# Mutating a nanobody against a four-helix bundle copper-binding protein

The target is a four-helix bundle copper-binding protein from a Chitinophagaceae bacterium.

Target sequence: MNGYHQYRLAIDACLKCASLCNYCASSCTKEPDAARYADCVQHTMECAVICYATAELMSLRSKHIREVAKFCARICDMCAEHCSQFDAEHCQECAVACTKCAEACEVL

Starting nanobody, numbered sequentially along the chain: QVQLVESGGGLVQPGRSLRLSCAASGYGVHRLLMAWYRQAPGKQRELVASITKSGITNYADSVKGRFTISRDNGKNTVYLQMNSLKPEDTAVYYCNVKPLNYWGQGTQVTVSS

Co-folded model of the target and the binder:
């Protein structure tokens, strides 16, 4: 079984998380009190970068998957913790996706 | 599936104290933000206090200085210490977790002479 099919559920979770993180980052800049969301923008942009890289390495069957997935899970946990504190729907959606991505990465 | 069980509600006189507890169980509960909400008759449910897994707290203005939220991550339990209770604090208090948005059944707090 090649890397994509072996890791398909984790890859899907990472790609969805990355997409929702970028959606959240963009949405944060449009909030009336945008300065309040500045840290959220930073966390979500960083999370998206790591999630895209992790999904790509899983597709390649990299020998580094376990190490990268552990780091990705930590970054997703931090992002979810931060975003969970905001009532904005885009923050809550991102936090759900990050929570699920962290769980998917931890079971690898 | 996350389950939340509240306890500690009751009838108390103004100026007295109560301590609410909420025990969380289920996969992944250790990573969740835990919160207390309350709903008085005829009003919308409102946030009272929240605490992240790392201990960052937030309080509604109406309870600052009187209520303290804390959590025991080893027991997956969140507490709300409610001091200097006022009749305006009368409500059903609900335990909640974010972002997965599970709710407990609620516990009644009544502050009355």
């Amino acid at each position: 079984m090649n890397g994509y099919h072996q890791y398909r559920l984790a890859i899907d979770a990472c790609l969805k998380c990355a997409s929702l993180c970028n959606y959240c980052a963009s949405s944060c800049t449009k909030e009336p009190d945008a300065a309040r969301y500045a840290d959220c923008v930073q966390h979500t942009m960083e999370c998206a970068v790591i999630c895209y890289a992790t999904a790509e390495l899983m597709s390649l069957r990299s020998k580094h998957i376990r190490e990268v997935a552990k780091f990705c899970a930590r970054i997703c946990d931090m992002c979810a913790e931060h975003c969970s504190q905001f009532d904005a729907e885009h923050c809550q959606e991102c936090a759900v996706a990050c929570t699920k991505c962290a769980e998917a990465c931890e079971v690898l | 599936q996350v389950q939340l069980v509240e306890s500690g509600g009751g009838l108390v006189q103004p100026g007295r104290s109560l301590r609410l507890s909420c025990a969380a169980s289920g996969y992944g509960v250790h990573r969740l933000l835990m919160a207390w909400y309350r709903q008085a008759p005829g009003k919308q449910r409102e946030l009272v206090a929240s605490i992240t897994k790392s201990g960052i707290t937030n309080y509604a203005d109406s309870v600052k200085g009187r209520f303290t939220i804390s959590r025991d991550n080893g027991k997956n339990t969140v507490y709300l210490q409610m001091n200097s209770l006022k009749p305006e604090d009368t409500a059903v208090y609900y335990c909640n977790v974010k972002p997965l948005n599970y709710w407990g059944q609620g516990t009644q707090v009544t502050v009355s002479s």

All structures here are computer models, and the binding outcomes drawn from them are predictions rather than measurements.

## CDR1 and CDR2

What does R31H in the binder's CDR1 do? It brings a large predicted loss against the template, the best design so far, which for now is the starting nanobody. R31 forms salt bridges with the target's D77 and E106 and rests against A102 and E103. With histidine, the model cannot place the binder reliably. A shorter, mostly neutral side chain probably cannot span these acidic residues as arginine does.

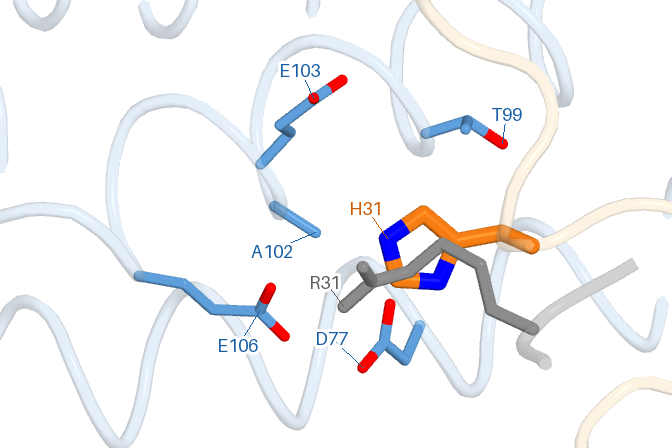
R31H with target residues D77, T99, A102, E103 and E106; in close-ups the old side chain is gray, the new one orange and the target's residues blue. Each close-up shows one of several predicted models, with close polar atoms joined by dashes; the text counts only contacts that most of the models share.

How does Y27A, also in CDR1, compare? The modelled interaction is essentially unchanged, and the template stays. Tyrosine lies against the target's E103, whereas alanine only grazes it, so the ring seems to contribute little.

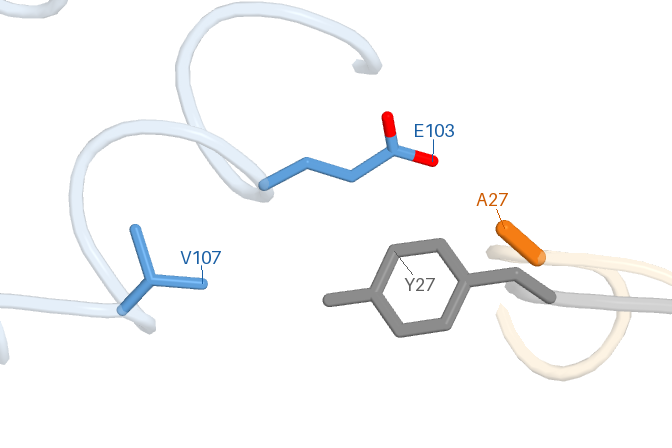
Y27A with target residues E103 and V107.

What follows from K53Y in CDR2? The modelled interaction gets much weaker. The binder's K53 makes a salt bridge with the target's D77, and the tyrosine design has no dependable binding pose. Losing a positive charge beside this aspartate is the likely cause.

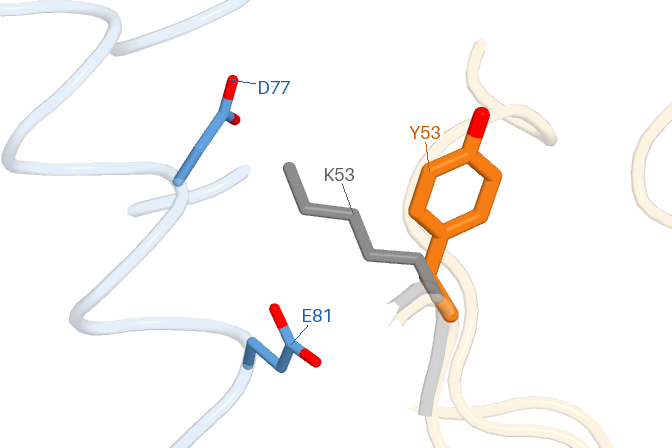
K53Y with target residues D77 and E81.

And S54Y, one position along? This too gives a large predicted loss. The binder's S54 hydrogen-bonds to the target's E81 through both backbone and side chain, but with tyrosine the pose becomes uncertain. Tyrosine also has a hydroxyl, though its ring probably holds that group too far out to stand in for serine's.

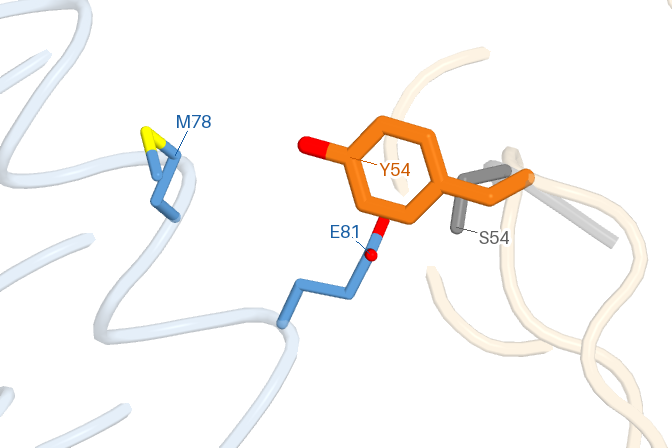
S54Y, laid onto the earlier design's pose, with target residues M78 and E81.

Back in CDR1, what is the effect of L33Y? A clear loss is predicted. Leucine fits against the target's S84 and Q85, which tyrosine only brushes. The binder's T52 also loses its packing with Q85, although R31 picks up the target's T99. The larger, flatter side chain appears to fit this spot less well.

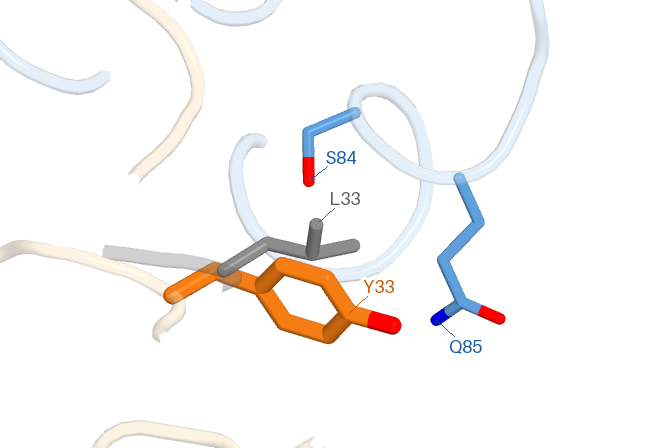
L33Y with target residues S84 and Q85.

## CDR3 and its neighbouring loops

How does P99A in CDR3 fare? The modelled interaction gets weaker. Proline sits on the target's A95 and V96, while alanine makes only glancing contact with Q92 and V96. Elsewhere, the binder's R31 gains packing with the target's T99 and a salt bridge to E103, and the binder's K98 pairs with the target's D87. These additions evidently do not compensate, perhaps because proline both covers a nonpolar patch and stiffens the loop.

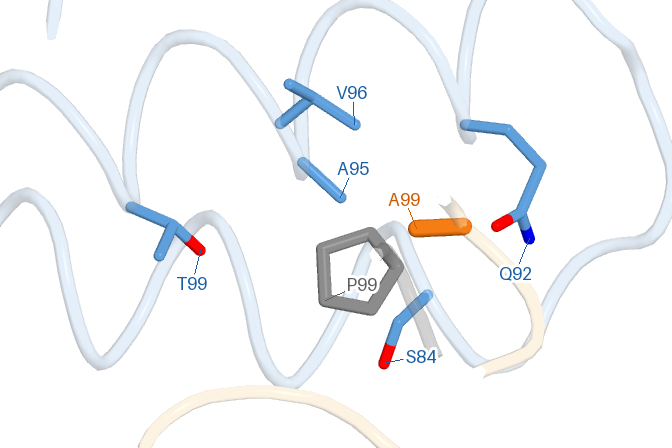
P99A with target residues S84, Q92, A95, V96 and T99.

What happens with S54G in CDR2? The result is a large predicted loss. Serine's hydrogen bonds to the target's E81 give way to a complex that cannot be modelled with confidence. Glycine cannot crowd anything, so bulk alone does not explain this position's sensitivity. The hydroxyl probably matters, and extra backbone flexibility may also hurt.

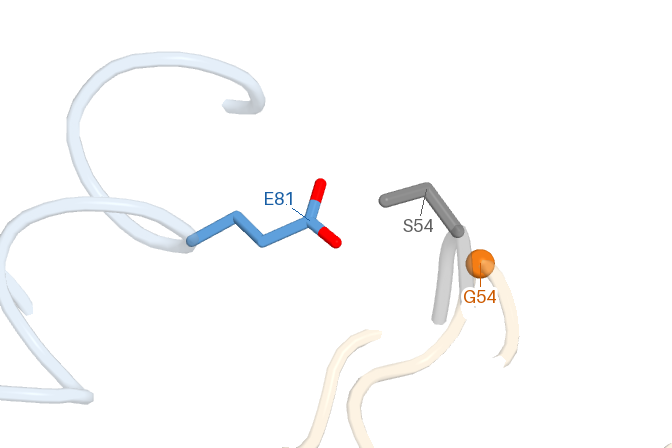
S54G with target residue E81.

What about G28F in CDR1? It yields a clear predicted gain, and this design becomes the template. Glycine scarcely reaches the target's E103, but phenylalanine lies across T99, K100 and E103. The binder's R31 adds packing with T99 and a salt bridge to E103, while Y27 loses its contact with that glutamate. Lysine and glutamate have nonpolar stems beneath their charged tips, and covering those stems plausibly accounts for the gain.

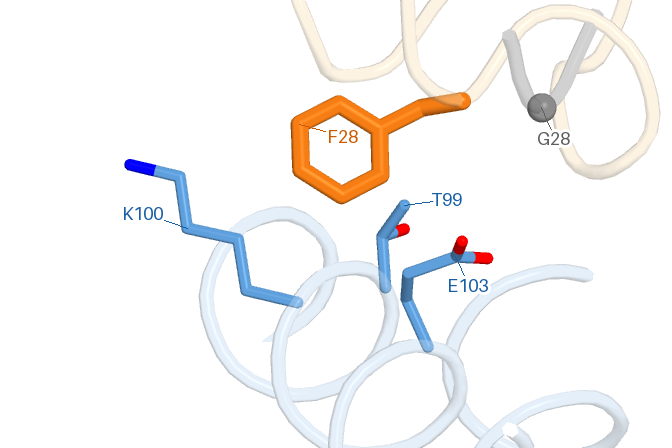
G28F with target residues T99, K100 and E103.

With F28 in place, what does L100F in CDR3 do? The modelled interaction gets stronger, so the template now carries both phenylalanines. The binder's L100 rests only on the target's V96, whereas F100 extends to the target's T99 and K100 as well. The broader ring probably buries more of the helix surface that F28 also touches.

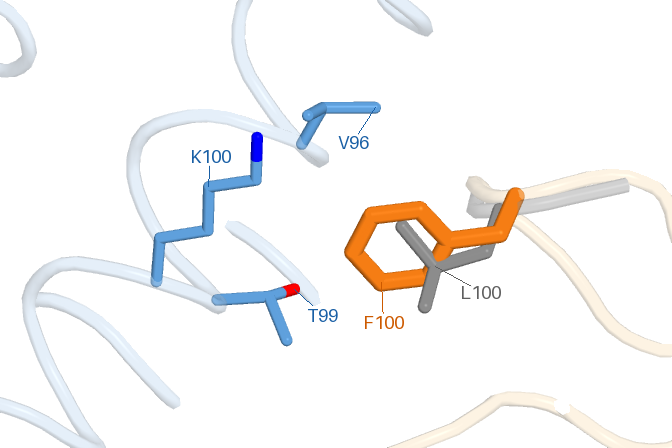
L100F with target residues V96, T99 and K100.

## Binder positions 31, 53 and 54

How does this template respond to R31G? It suffers a large predicted loss. Here the binder's arginine forms salt bridges with the target's D77, E103 and E106 and packs against T99, A102 and E103. Glycine offers neither charge nor packing surface, and no convincing pose emerges. The added phenylalanines apparently cannot hold the interface without this side chain.

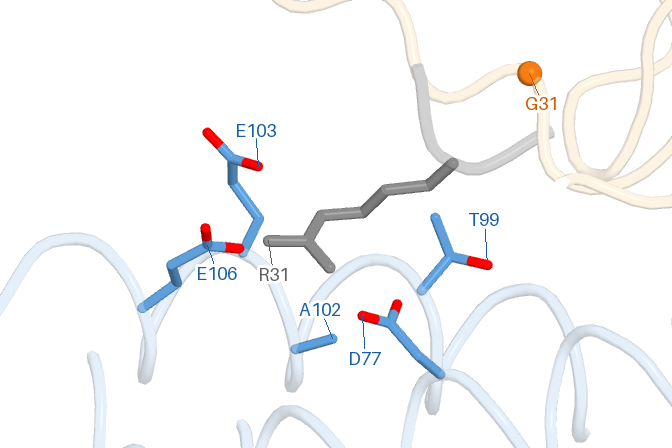
R31G, laid onto the earlier design's pose, with target residues D77, T99, A102, E103 and E106.

Where does S54E lead? The modelled interaction becomes far weaker. The template's serine hydrogen-bonds to the target's E81, and with glutamate the binder's placement is unresolved. This mutation removes a hydrogen-bond donor and would set a negative charge beside another, both plausible reasons for the loss.

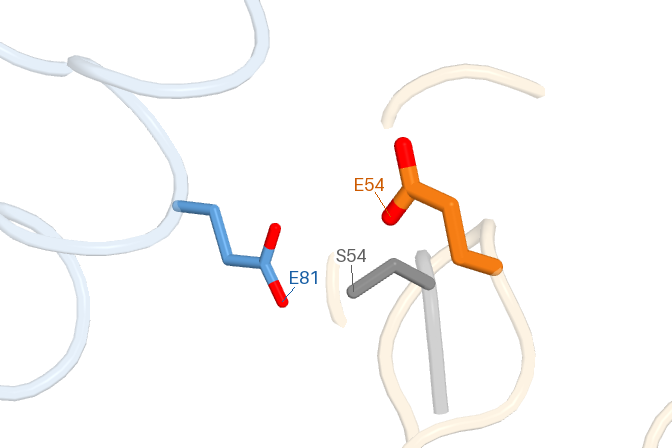
S54E with target residue E81.

What does K53Y do now that the template carries F28 and F100? It causes a clear predicted loss, though a smaller one than in the starting nanobody. A pose survives, but lysine's salt bridge to the target's D77 is gone and tyrosine merely skims E81. The binder's R31 also stops packing against the target's E103. The phenylalanines may cushion the change, yet both templates favor lysine.

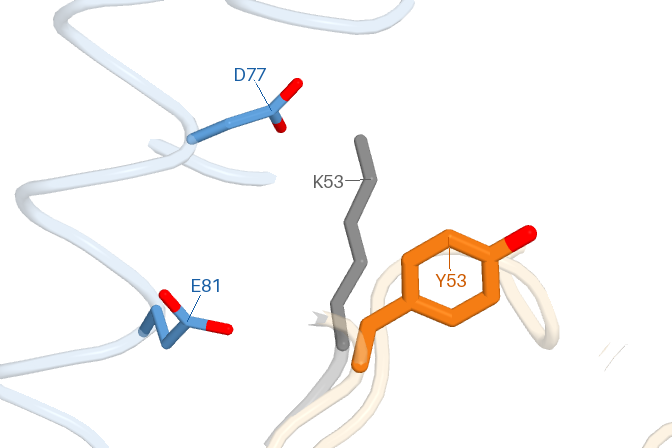
K53Y with target residues D77 and E81.

How about R31Y? A large loss is predicted. Arginine's links to the target's D77, E103 and E106 are replaced by no trustworthy arrangement at all. Tyrosine is large and can hydrogen-bond, so the result suggests that filling the space is insufficient without arginine's charge and flexible reach.

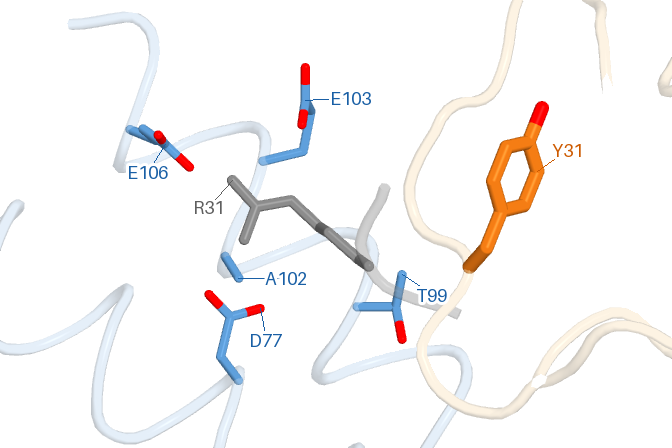
R31Y, laid onto the earlier design's pose, with target residues D77, T99, A102, E103 and E106.

## Around the three loops

What comes of F100I in CDR3? The modelled interaction weakens sharply. Phenylalanine covers the target's V96, T99 and K100, while isoleucine keeps no lasting contact with the target. The binder's L33 also comes away from the target's S84 and Q85. Leucine, isoleucine and phenylalanine are all hydrophobic, so shape seems to decide: isoleucine branches close to the backbone and may not reach the helix.

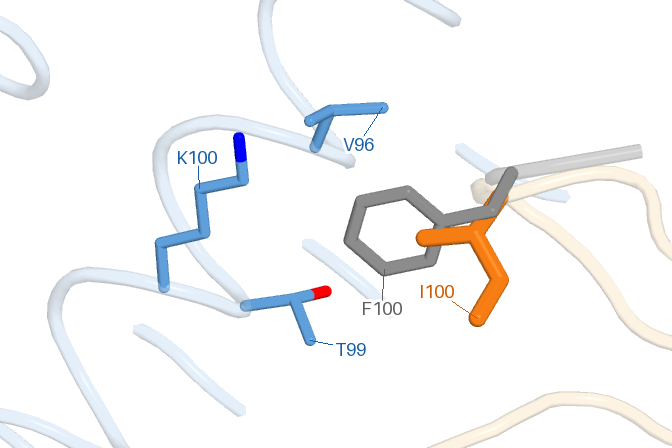
F100I with target residues V96, T99 and K100.

In CDR2, how does S54D turn out? It produces a large predicted loss. Serine's hydrogen bond to the target's E81 gives way to an ill-defined pose. Aspartate is closer to serine in size than glutamate is, but it is still a negatively charged acceptor. Together, the mutations here suggest that E81 needs a small hydrogen-bond donor opposite it.

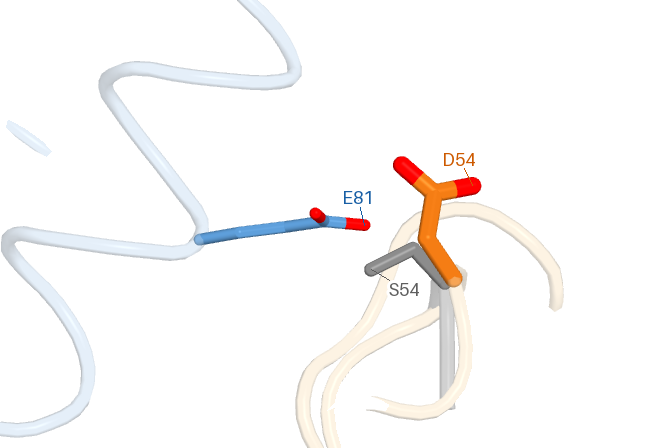
S54D with target residue E81.

What does Y27K in CDR1 bring? There is a clear predicted gain, and K27 joins F28 and F100 in the template. Neither the tyrosine nor the lysine keeps a persistent contact with the target, so the contacts do not explain this result. Long-range attraction to the acidic target surface is possible, but remains a guess.

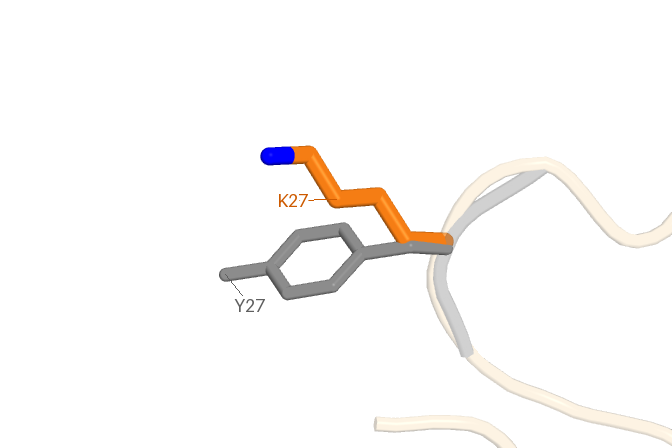
Y27K, with no target residue close enough to be drawn.

On this template, what is the effect of R31H? The modelled interaction gets much weaker, so R31 stays. This time histidine holds a pose and retains packing against the target's T99, A102 and E103. However, arginine's salt bridges to D77, E103 and E106 are reduced to hydrogen bonds with D77 and E103.

The binder's H30 gains hydrogen bonds to the target's E103 and E106, but its L33 and T52 lose the target's Q85, and its F100 loses the target's K100. Neutral hydrogen bonds seem a poor substitute for charge pairing here.

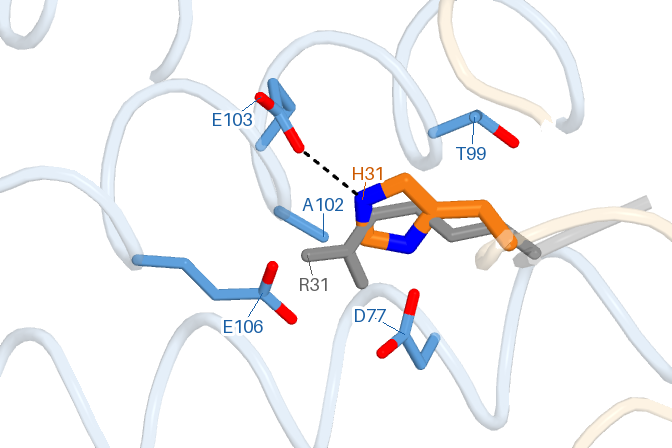
R31H with target residues D77, T99, A102, E103 and E106.

## The whole interface

The best design carries Y27K, G28F and L100F. It shows a large predicted gain over the starting nanobody, with moderate confidence in its modelled interface.

Its sequence: QVQLVESGGGLVQPGRSLRLSCAASGKFVHRLLMAWYRQAPGKQRELVASITKSGITNYADSVKGRFTISRDNGKNTVYLQMNSLKPEDTAVYYCNVKPFNYWGQGTQVTVSS

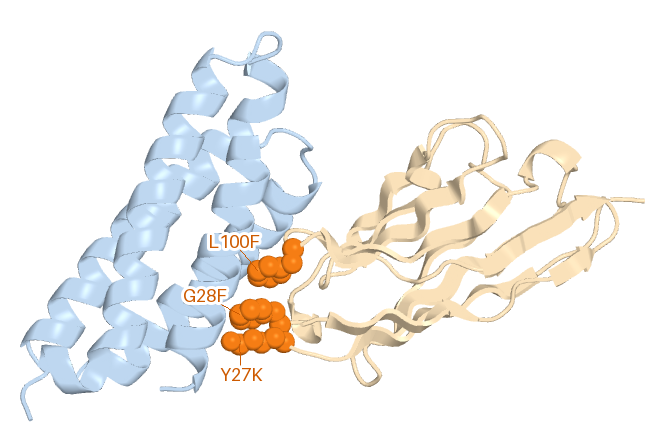
The whole final complex, with the target pale blue, the binder pale orange and the side chains that differ from the start as orange spheres.

The predictions favor a binder that meets the target's acidic residues with positive charges and hydrogen-bond donors. Binder position 31 calls for arginine, reaching the target's D77, E103 and E106, and position 53 for lysine, paired with D77. Position 54 favors serine against the target's E81, which the binder's T52 also hydrogen-bonds to in the best design.

Beside this polar network, the models reward well-shaped nonpolar packing. Phenylalanines at binder positions 28 and 100 together cover the target's V96, T99, K100 and E103. Proline at binder position 99 suits the target's A95 and V96, and leucine at 33 suits its S84 and Q85. Lysine is preferred at binder position 27, for reasons the contacts leave open.

On the binder, the predictions argue against giving up the charges at 31 and 53, and against a bulky residue, an acid or glycine at 54. They also disfavor tyrosine at 33, alanine at 99 and isoleucine at 100.